The surface covered on Cnidarian restricted protein, from the jellyfish *Clytia hemisphaerica*, was built of strands with loops beside them. Greasy side chains lay along the strands, while the loops offered polar and negatively charged groups. The binder was a nanobody, a single antibody domain that reaches its target mainly through three loops, CDR1, CDR2 and CDR3. All structures and binding effects described here were computed, and none was measured.

Target sequence: MVLFGGRTSQYLLLLLLSIVPINASKYWQKIPENNHGIQPTTIVNEAEDLQPNNLVLFIPILSNEWIVQLHFKLLAEHAGESKWCNIIHVTKGQNNIVYGDRTPAIFFDKTTMRLGIGSAVNGSKNYARYPTVQYNTEYNVEIHQRDKSGGVYKYSILLNGEEIHSIDNTQAQQFYDMKVYISDPWFPACNGWIKHVKITNFL

Starting nanobody: EVQLVESGGGLVQAGGSLGLSCSASGLTFSRSLMGWYRQAPGKQREFVARIVVSGNTNYADTVKGRFTISRDNAKNTVYLQMNSLKPEDTAVYYCSSIGSGLIEYWGQGTLVTVSS

Here is the predicted structure of the unmutated complex.
């Protein structure tokens, strides 16, 4: 049998490769994790402008295990002298007085163009990560605290489907009478909008 | 037990108005996010309006300027005032709440029919 150029086999390989998602990690993150039958609760459906001091709801009991998801877009620099503005703040009641006052809270610093994503992790009231963002760009942020083993939880942050940080949280706690602000009363609201805000509370 | 009971549905001519009410019990009403959704035959349930604890409101684009959501915490009641009704507003309207435990609660619905 004379060897032919394998253009048909190369074309078939390209077709097979085109079926596989380019971002395999994002594809696997879309496959259902074991959520114990718990569905996300949609807090915000369509895009809405961020408004300061906007208490949306109360969460009577927030589990050690949870997910907070949202999409947002910053349109321009926020007004006023504060470098920080708030996008969302889930709190026991205060800005940052006790463990659980940020679980999570998301801010933006107009002087550095960085988010401030803070949560109660490993004894820190504000365990914070600072990814860089741009105006007029939509971002999908997911913050997960998921059961790992033996009382240890995996705390992770995804930005546009990519895990940009994770750490074991050995001091996860259940918190009571939590408040959800979009946006909070302690900082100006960021100049932008939020949509598809979902909270999954694994109780 | 949480109960949400809608009322005020009926038949109305296009261009007309109709007011819906939803009475809530078994939840701490003043601490709850309240909303209205609707479902036309053969379609998915869709968001209509929401009123949050602070009193701020949000609407689906298809109803902005025509519908108004409001709440009366003393009466544990949320309202939907629907003006300039169109045949495409014909649907079963459901009251919703997000309260205790982030559990979504739903009423049984009230039918609104808008005739042309």
């Amino acid at each position: 049998m004379v060897l032919f150029g394998g253009r048909t086999s190369q074309y078939l390989l390209l077709l097979l490769l085109s079926i596989v998602p380019i971002n395999a990690s994002k594809y696997w993150q879309k496959i259902p994790e074991n959520n114990h039958g718990i569905q996300p609760t949609t807090i915000v459906n369509e895009a809405e402008d961020l408004q300061p001091n906007n208490l949306v709801l109360f969460i009577p009991i927030l589990s050690n295990e949870w997910i907070v998801q949202l999409h947002f877009k910053l349109l321009a620099e926020h007004a006023g002298e504060s470098k920080w503005c708030n996008i969302i703040h889930v709190t026991k009641g205060q800005n940052n007085i006790v463990y659980g006052d940020r679980t999570p809270a998301i801010f933006f610093d107009k002087t550095t163009m960085r988010l401030g994503i803070g949560s109660a992790v490993n004894g820190s009231k504000n365990y914070a990560r600072y990814p860089t963002v741009q105006y007029n760009t939509e971002y999908n942020v997911e913050i997960h605290q998921r059961d790992k083993s033996g009382g240890v939880y995996k705390y992770s942050i995804l930005l546009n489907g990519e895990e940009i940080h994770s750490i074991d949280n050995t001091q996860a706690q259940q918190f009571y009478d939590m408040k959800v602000y979009i946006s909070d009363p302690w900082f100006p609201a960021c100049n932008g909008w939020i949509k598809h805000v979902k909270i999954t509370n694994f109780l | 037990e949480v109960q949400l009971v809608e009322s005020g549905g009926g038949l109305v001519q296009a261009g007309g108005s109709l007011g819906l009410s939803c009475s809530a019990s078994g939840l701490t009403f003043s601490r709850s996010l309240m909303g209205w959704y609707r479902q036309a035959p053969g379609k998915q349930r869709e968001f209509v309006a929401r009123i949050v604890v602070s009193g701020n409101t949000n609407y689906a684009d298809t109803v902005k300027g025509r519908f108004t959501i409001s709440r009366d915490n003393a009466k544990n009641t949320v309202y939907l005032q629907m003006n300039s009704l169109k045949p495409e507003d014909t649907a079963v309207y459901y009251c919703s709440s997000i309260g205790s435990g982030l559990i979504e609660y739903w009423g049984q619905g009230t039918l609104v029919t808008v005739s042309s």

Numbering ran sequentially along each chain. In the starting model, CDR2 lay along target residues N54 to V56, with the backbones of the binder's V53 and S54 hydrogen-bonded to those of the target's V56 and L55. CDR1 reached F58 and D177, and CDR3 sat near T41 and I59. Each round changed the best design so far, called the template.

The first round combined L33->Q in CDR1 with L102->E in CDR3. L33 only grazed the target's I43, V56 and L57, while L102 packed on T41, I59, I199 and N201 and its backbone hydrogen-bonded to T41. The double change was predicted to bind worse, so the template stayed as it was. E102 kept the backbone bond and gained one to N201, but packed only on I59, and the whole pose shifted. A charge set among greasy neighbors probably contributed, though the pair can't be separated.

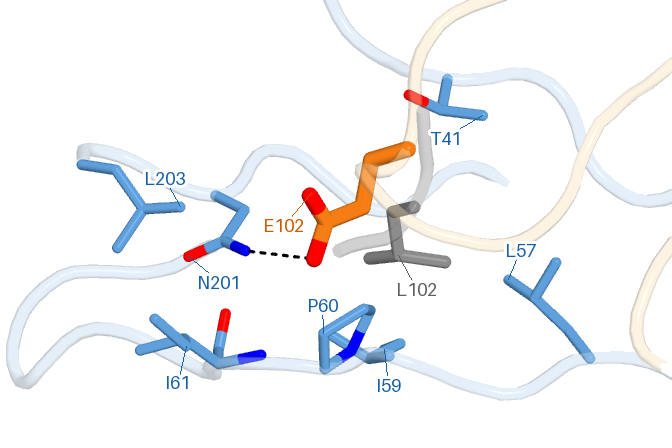
L102->E in close-up, with the old side chain in gray, the new one in orange and target residues including T41, I59 and N201 in blue. These views use one predicted model apiece and draw its polar contacts as dashes; the text counts only contacts that most of the models share.

Next came I98->Y, also in CDR3, where I98 packed on the target's T41. This change was predicted to bind worse and was dropped. Y98 still packed on T41 and even added a side-chain hydrogen bond to the backbone of T42, but the binder's L102 lost its packing on N201. The larger ring may have disturbed its neighborhood, at a cost the new bond didn't repay.

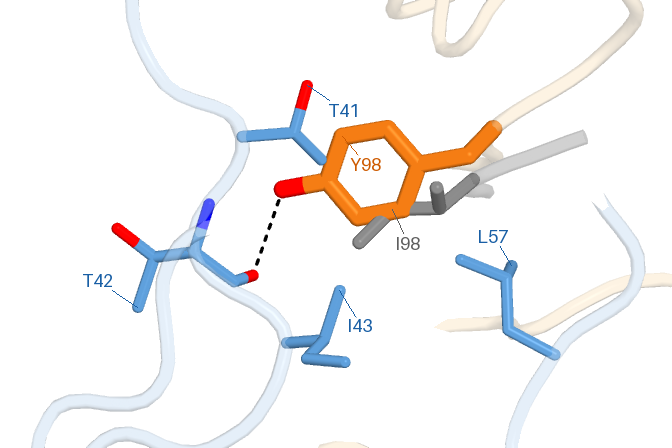
I98->Y in close-up, near target residues T41, T42, I43 and L57.

The following round tested R50->F in CDR2. The side chain of R50 hydrogen-bonded to N45 and to the backbone of I43 on the target. With F50 the design was predicted to bind worse, and R50 stayed. The ring packed on T42 and I43, but both hydrogen bonds were gone. F has neither charge nor a polar group in its side chain, which likely explains the loss.

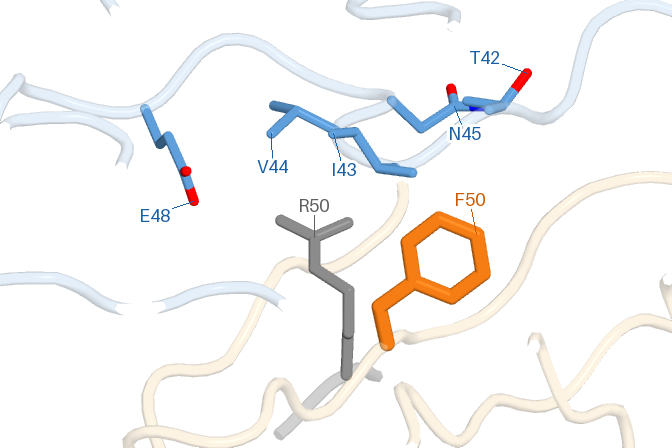
R50->F in close-up, with target residues T42, I43, V44, N45 and E48.

R50->Y then put a different ring at the same position, replacing the same two hydrogen bonds. It was predicted to bind far worse, and the template was unchanged. The model could not place this variant reliably on the target, so no new contacts can be read from it. Y carries a hydroxyl but, like F, lacks R's positive charge, a plausible part of the problem beside the target's E48.

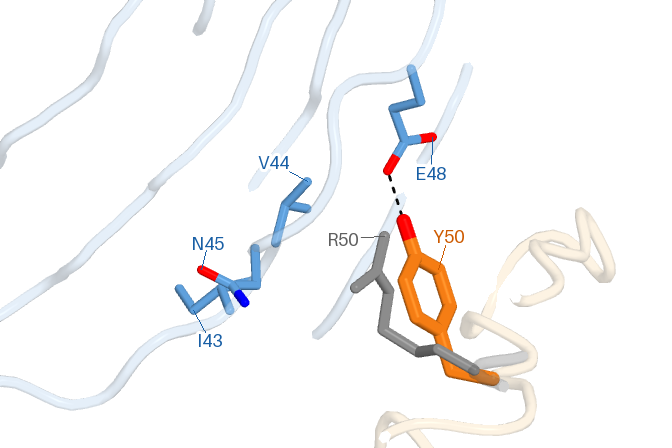
R50->Y in close-up, with target residues I43, V44, N45 and E48.

Two neighboring CDR2 residues changed together in the next round, V53->P and S54->G. V53 packed on L55, V56 and F58 and paired with V56 through its backbone. S54 paired with L55 in the same way, and its side chain packed on N54 and L55 and hydrogen-bonded to N54. The pair was predicted to bind worse and was not kept. P53 lost the backbone bond and the packing on L55, and G54 kept only its backbone bond. P is poorly suited to backbone pairing and G has no side chain to offer, so either change could have hurt.

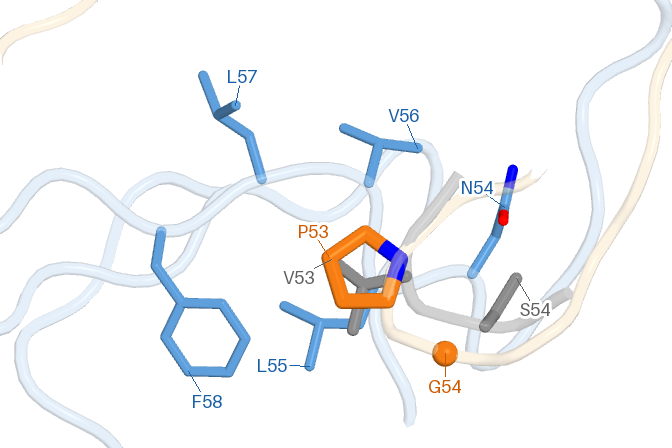
V53->P and S54->G in close-up, with target residues N54, L55, V56, L57 and F58.

V52->T stayed in CDR2, at a residue that packed on the target's V56. The change was predicted to bind far better, and T52 became part of the template. It still packed on V56, while its side chain now hydrogen-bonded to N54 and to the backbone of L55. T is close to V in size but carries a hydroxyl, so it could plausibly add polar contacts without giving up the greasy one. Nearby, R31 gained backbone pairing with F58, although R50 lost its bond to N45.

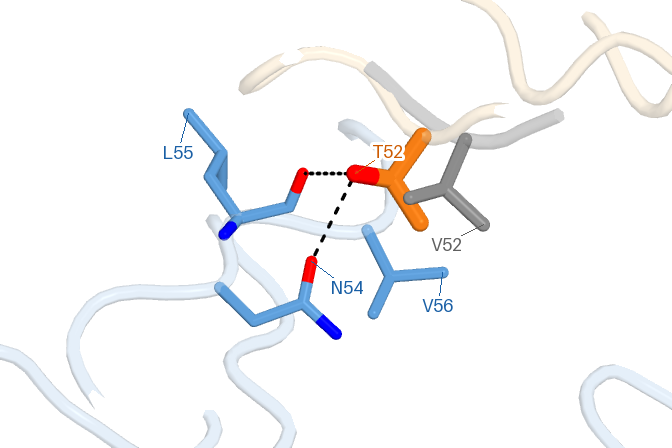
V52->T in close-up, with target residues N54, L55 and V56.

S54->N was tried on this new template. The side chain of S54 hydrogen-bonded to N54 and to the backbone of L55, beside its backbone pairing with L55. N54 on the binder was predicted to bind far worse, and S54 was retained. The new side chain reached the backbone of the target's N53 instead, keeping the pairing and packing on L55, but R31 lost its backbone bond to F58. The larger side chain probably fitted this close contact less well than S.

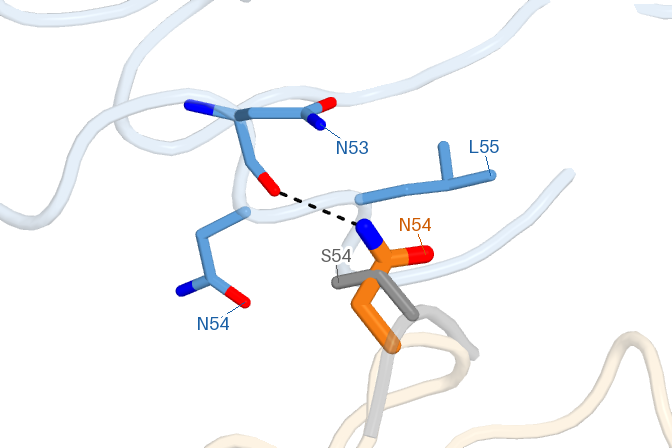
S54->N in close-up, with target residues N53, N54 and L55.

The next change, S100->G, fell in CDR3, where S100 lay only at the fringe of the target's P60. It was predicted to bind better, and G100 joined T52 in the template. Contact with P60 stayed just as slight, so the contacts don't explain the gain. G's greater backbone freedom may have helped the loop settle.

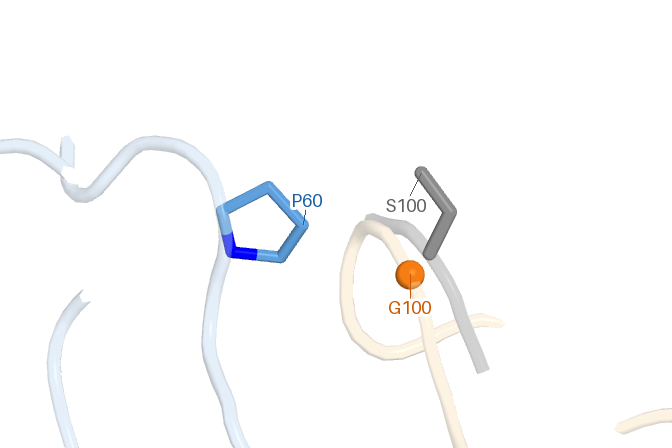
S100->G in close-up, beside target residue P60.

One position earlier, G99->M replaced a residue that made no lasting contact with the target. The design was predicted to bind far worse, and G99 stayed. M99 made no lasting contact either, and the binder's Y37 even gained a hydrogen bond to N45. The contacts don't account for the drop, though a bulky side chain may have upset the loop's shape.

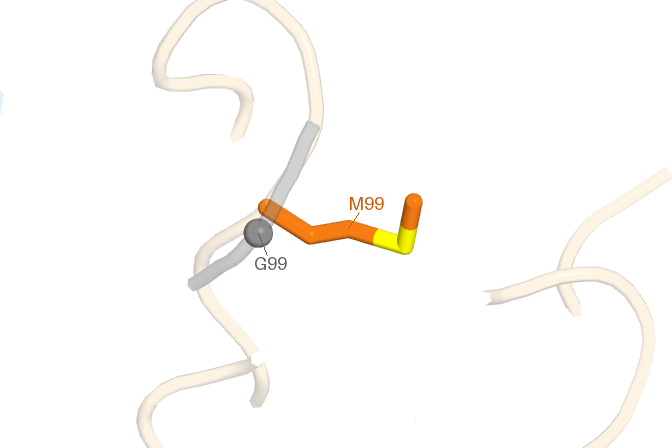
G99->M in close-up, with no target residue near enough to be drawn.

V53->Y returned to the middle of CDR2. V53 now paired through its backbone with L55 and V56 and packed on L55, V56, L57 and F58. The change was predicted to bind far worse and was discarded. No reliable placement emerged, so its contacts can't be described. Y is much larger than V, and probably too big for a spot held this close to the target's strand.

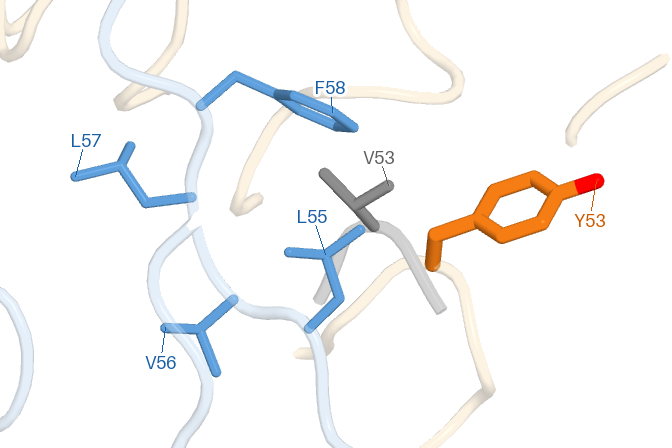
V53->Y in close-up, with target residues L55, V56, L57 and F58.

Another round paired R31->Q with R50->M. R31 packed on F58, paired with its backbone and formed a salt bridge with D177, while R50 now formed a salt bridge with E48. Together the changes were predicted to bind far worse, and both R residues remained. Q31 kept its contacts with F58 but lost the salt bridge, M50 merely brushed I43, and the pose shifted. Losing two positive charges opposite two negative ones is a likely cause, with the shares unknown.

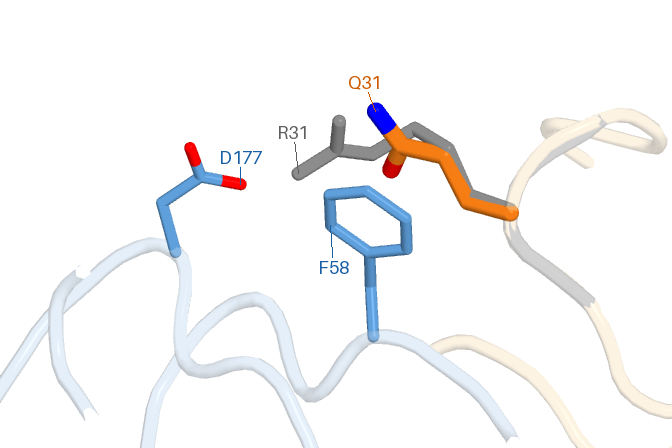
R31->Q in close-up, with the old binder laid onto the new pose and target residues F58 and D177 shown.

R31->N and R50->N then replaced the same two residues, and the same two salt bridges, with shorter polar side chains. This pair too was predicted to bind far worse, and the template held. N31 stayed against F58 without reaching D177 in a salt bridge, and N50 made only faint contact with I43, N45 and E48. New contacts from F47 to N45 and from N58 to E48 evidently didn't compensate. Polarity without charge seems to have been too little here.

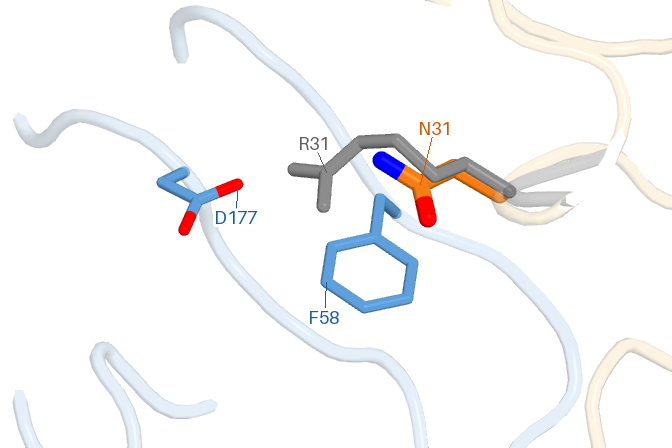
R31->N in close-up, with target residues F58 and D177.

R50->K came together with N58->G, again in CDR2. R50 held its salt bridge with E48, and N58 packed on the same residue. The pair was predicted to bind better, so K50 and G58 entered the template. K50 gave up the salt bridge but hydrogen-bonded through its side chain to N45 and the backbone of T42, while G58 hardly met E48. Elsewhere, Y37 and the backbone of D61 gained bonds to N45 and E46, though T52 lost its bond to the backbone of L55. K kept the positive charge, which may have helped, but this round can't say which change earned the gain.

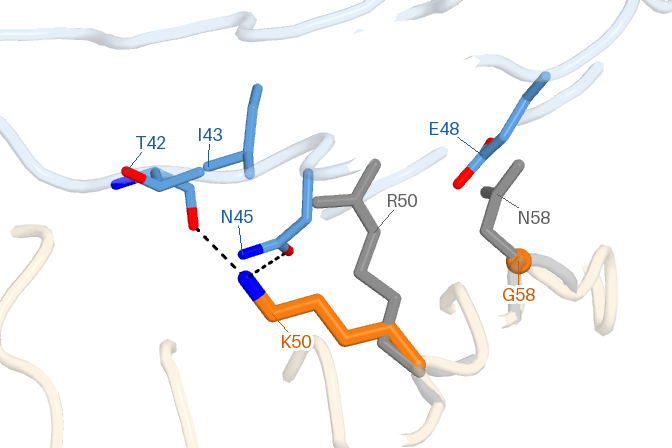
R50->K and N58->G in close-up, with the old binder laid onto the new pose and target residues T42, I43, N45 and E48 shown.

R31->I tested position 31 alone, where R31 still combined its contacts with F58 and the salt bridge to D177. It was predicted to bind worse, and R31 was kept. I31 preserved the packing and backbone pairing with F58, but the salt bridge vanished and V53 no longer packed on F58. A greasy side chain can't replace a charge facing D177, the likeliest reason for the loss.

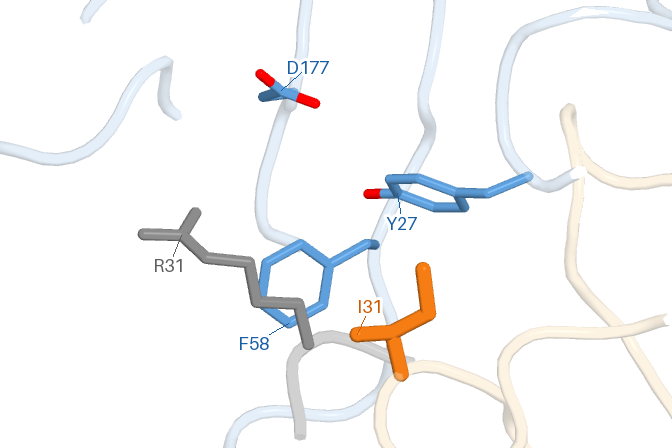
R31->I in close-up, with target residues Y27, F58 and D177.

K50->L did the same for position 50, removing the bonds to N45 and the backbone of T42 while leaving G58 in place. The change was predicted to bind far worse, and K50 stayed. L50 hardly touched E48, and the bonds from Y37 to N45 and from D61 to E46 also disappeared. L has no charge or hydrogen-bonding group in its side chain, which fits the loss.

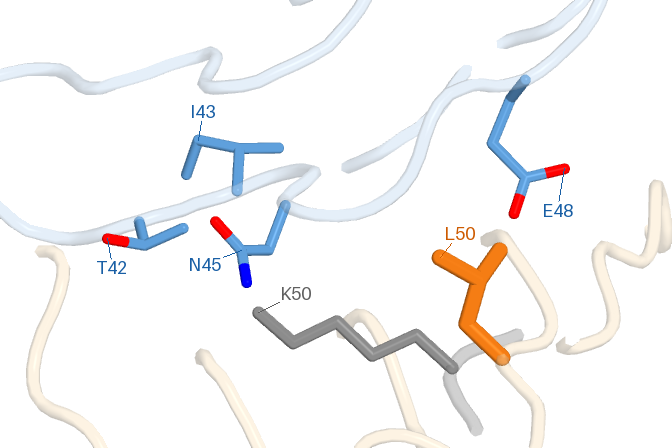
K50->L in close-up, with target residues T42, I43, N45 and E48.

The best design therefore carried V52->T, S100->G, R50->K and N58->G, and was predicted to bind far better than the starting nanobody.

Best design: EVQLVESGGGLVQAGGSLGLSCSASGLTFSRSLMGWYRQAPGKQREFVAKITVSGNTGYADTVKGRFTISRDNAKNTVYLQMNSLKPEDTAVYYCSSIGGGLIEYWGQGTLVTVSS

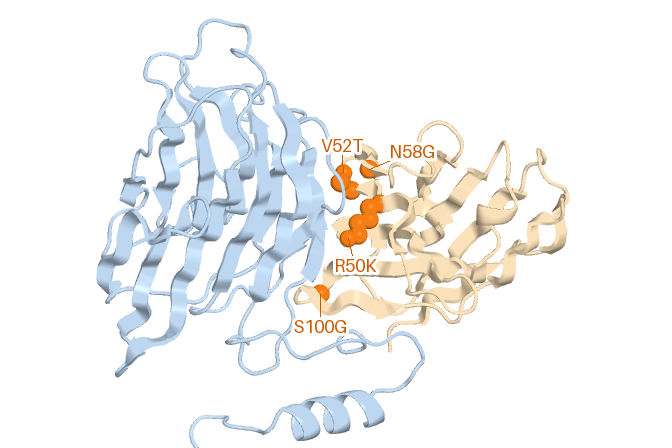
The whole complex, with the target in pale blue, the binder in pale orange and the side chains that differ from the start as orange spheres.

For this target, the predictions favored a CDR2 that lay close along N54 to V56. Position 52 did best with a small side chain that was both greasy and polar, as T was. Position 53 favored a compact greasy residue: Y was far worse, and P was worse when paired with G54. At 54, S was better than the larger N, while the case against G rested on that same pair.

Positive charge mattered at two places. R31 suited F58 and D177, and losing its charge alone was predicted to hurt. At position 50, the favored residues were R and K, near N45 and E48; aromatic, greasy and uncharged polar replacements all did worse, though M and N were tested only alongside changes at 31. Whether G58 helped was never isolated.

In CDR3, the predictions favored keeping I98 over Y and leaving G at 99 and 100, for reasons the contacts didn't show. L102 suited the greasy patch around I59 and I199, and a negative charge there looked unwise, although it was tried only together with Q33. Overall, the advice was to match the target's negative charges with positive ones, keep side chains small where the strands ran close, and not count a new hydrogen bond as a gain by itself.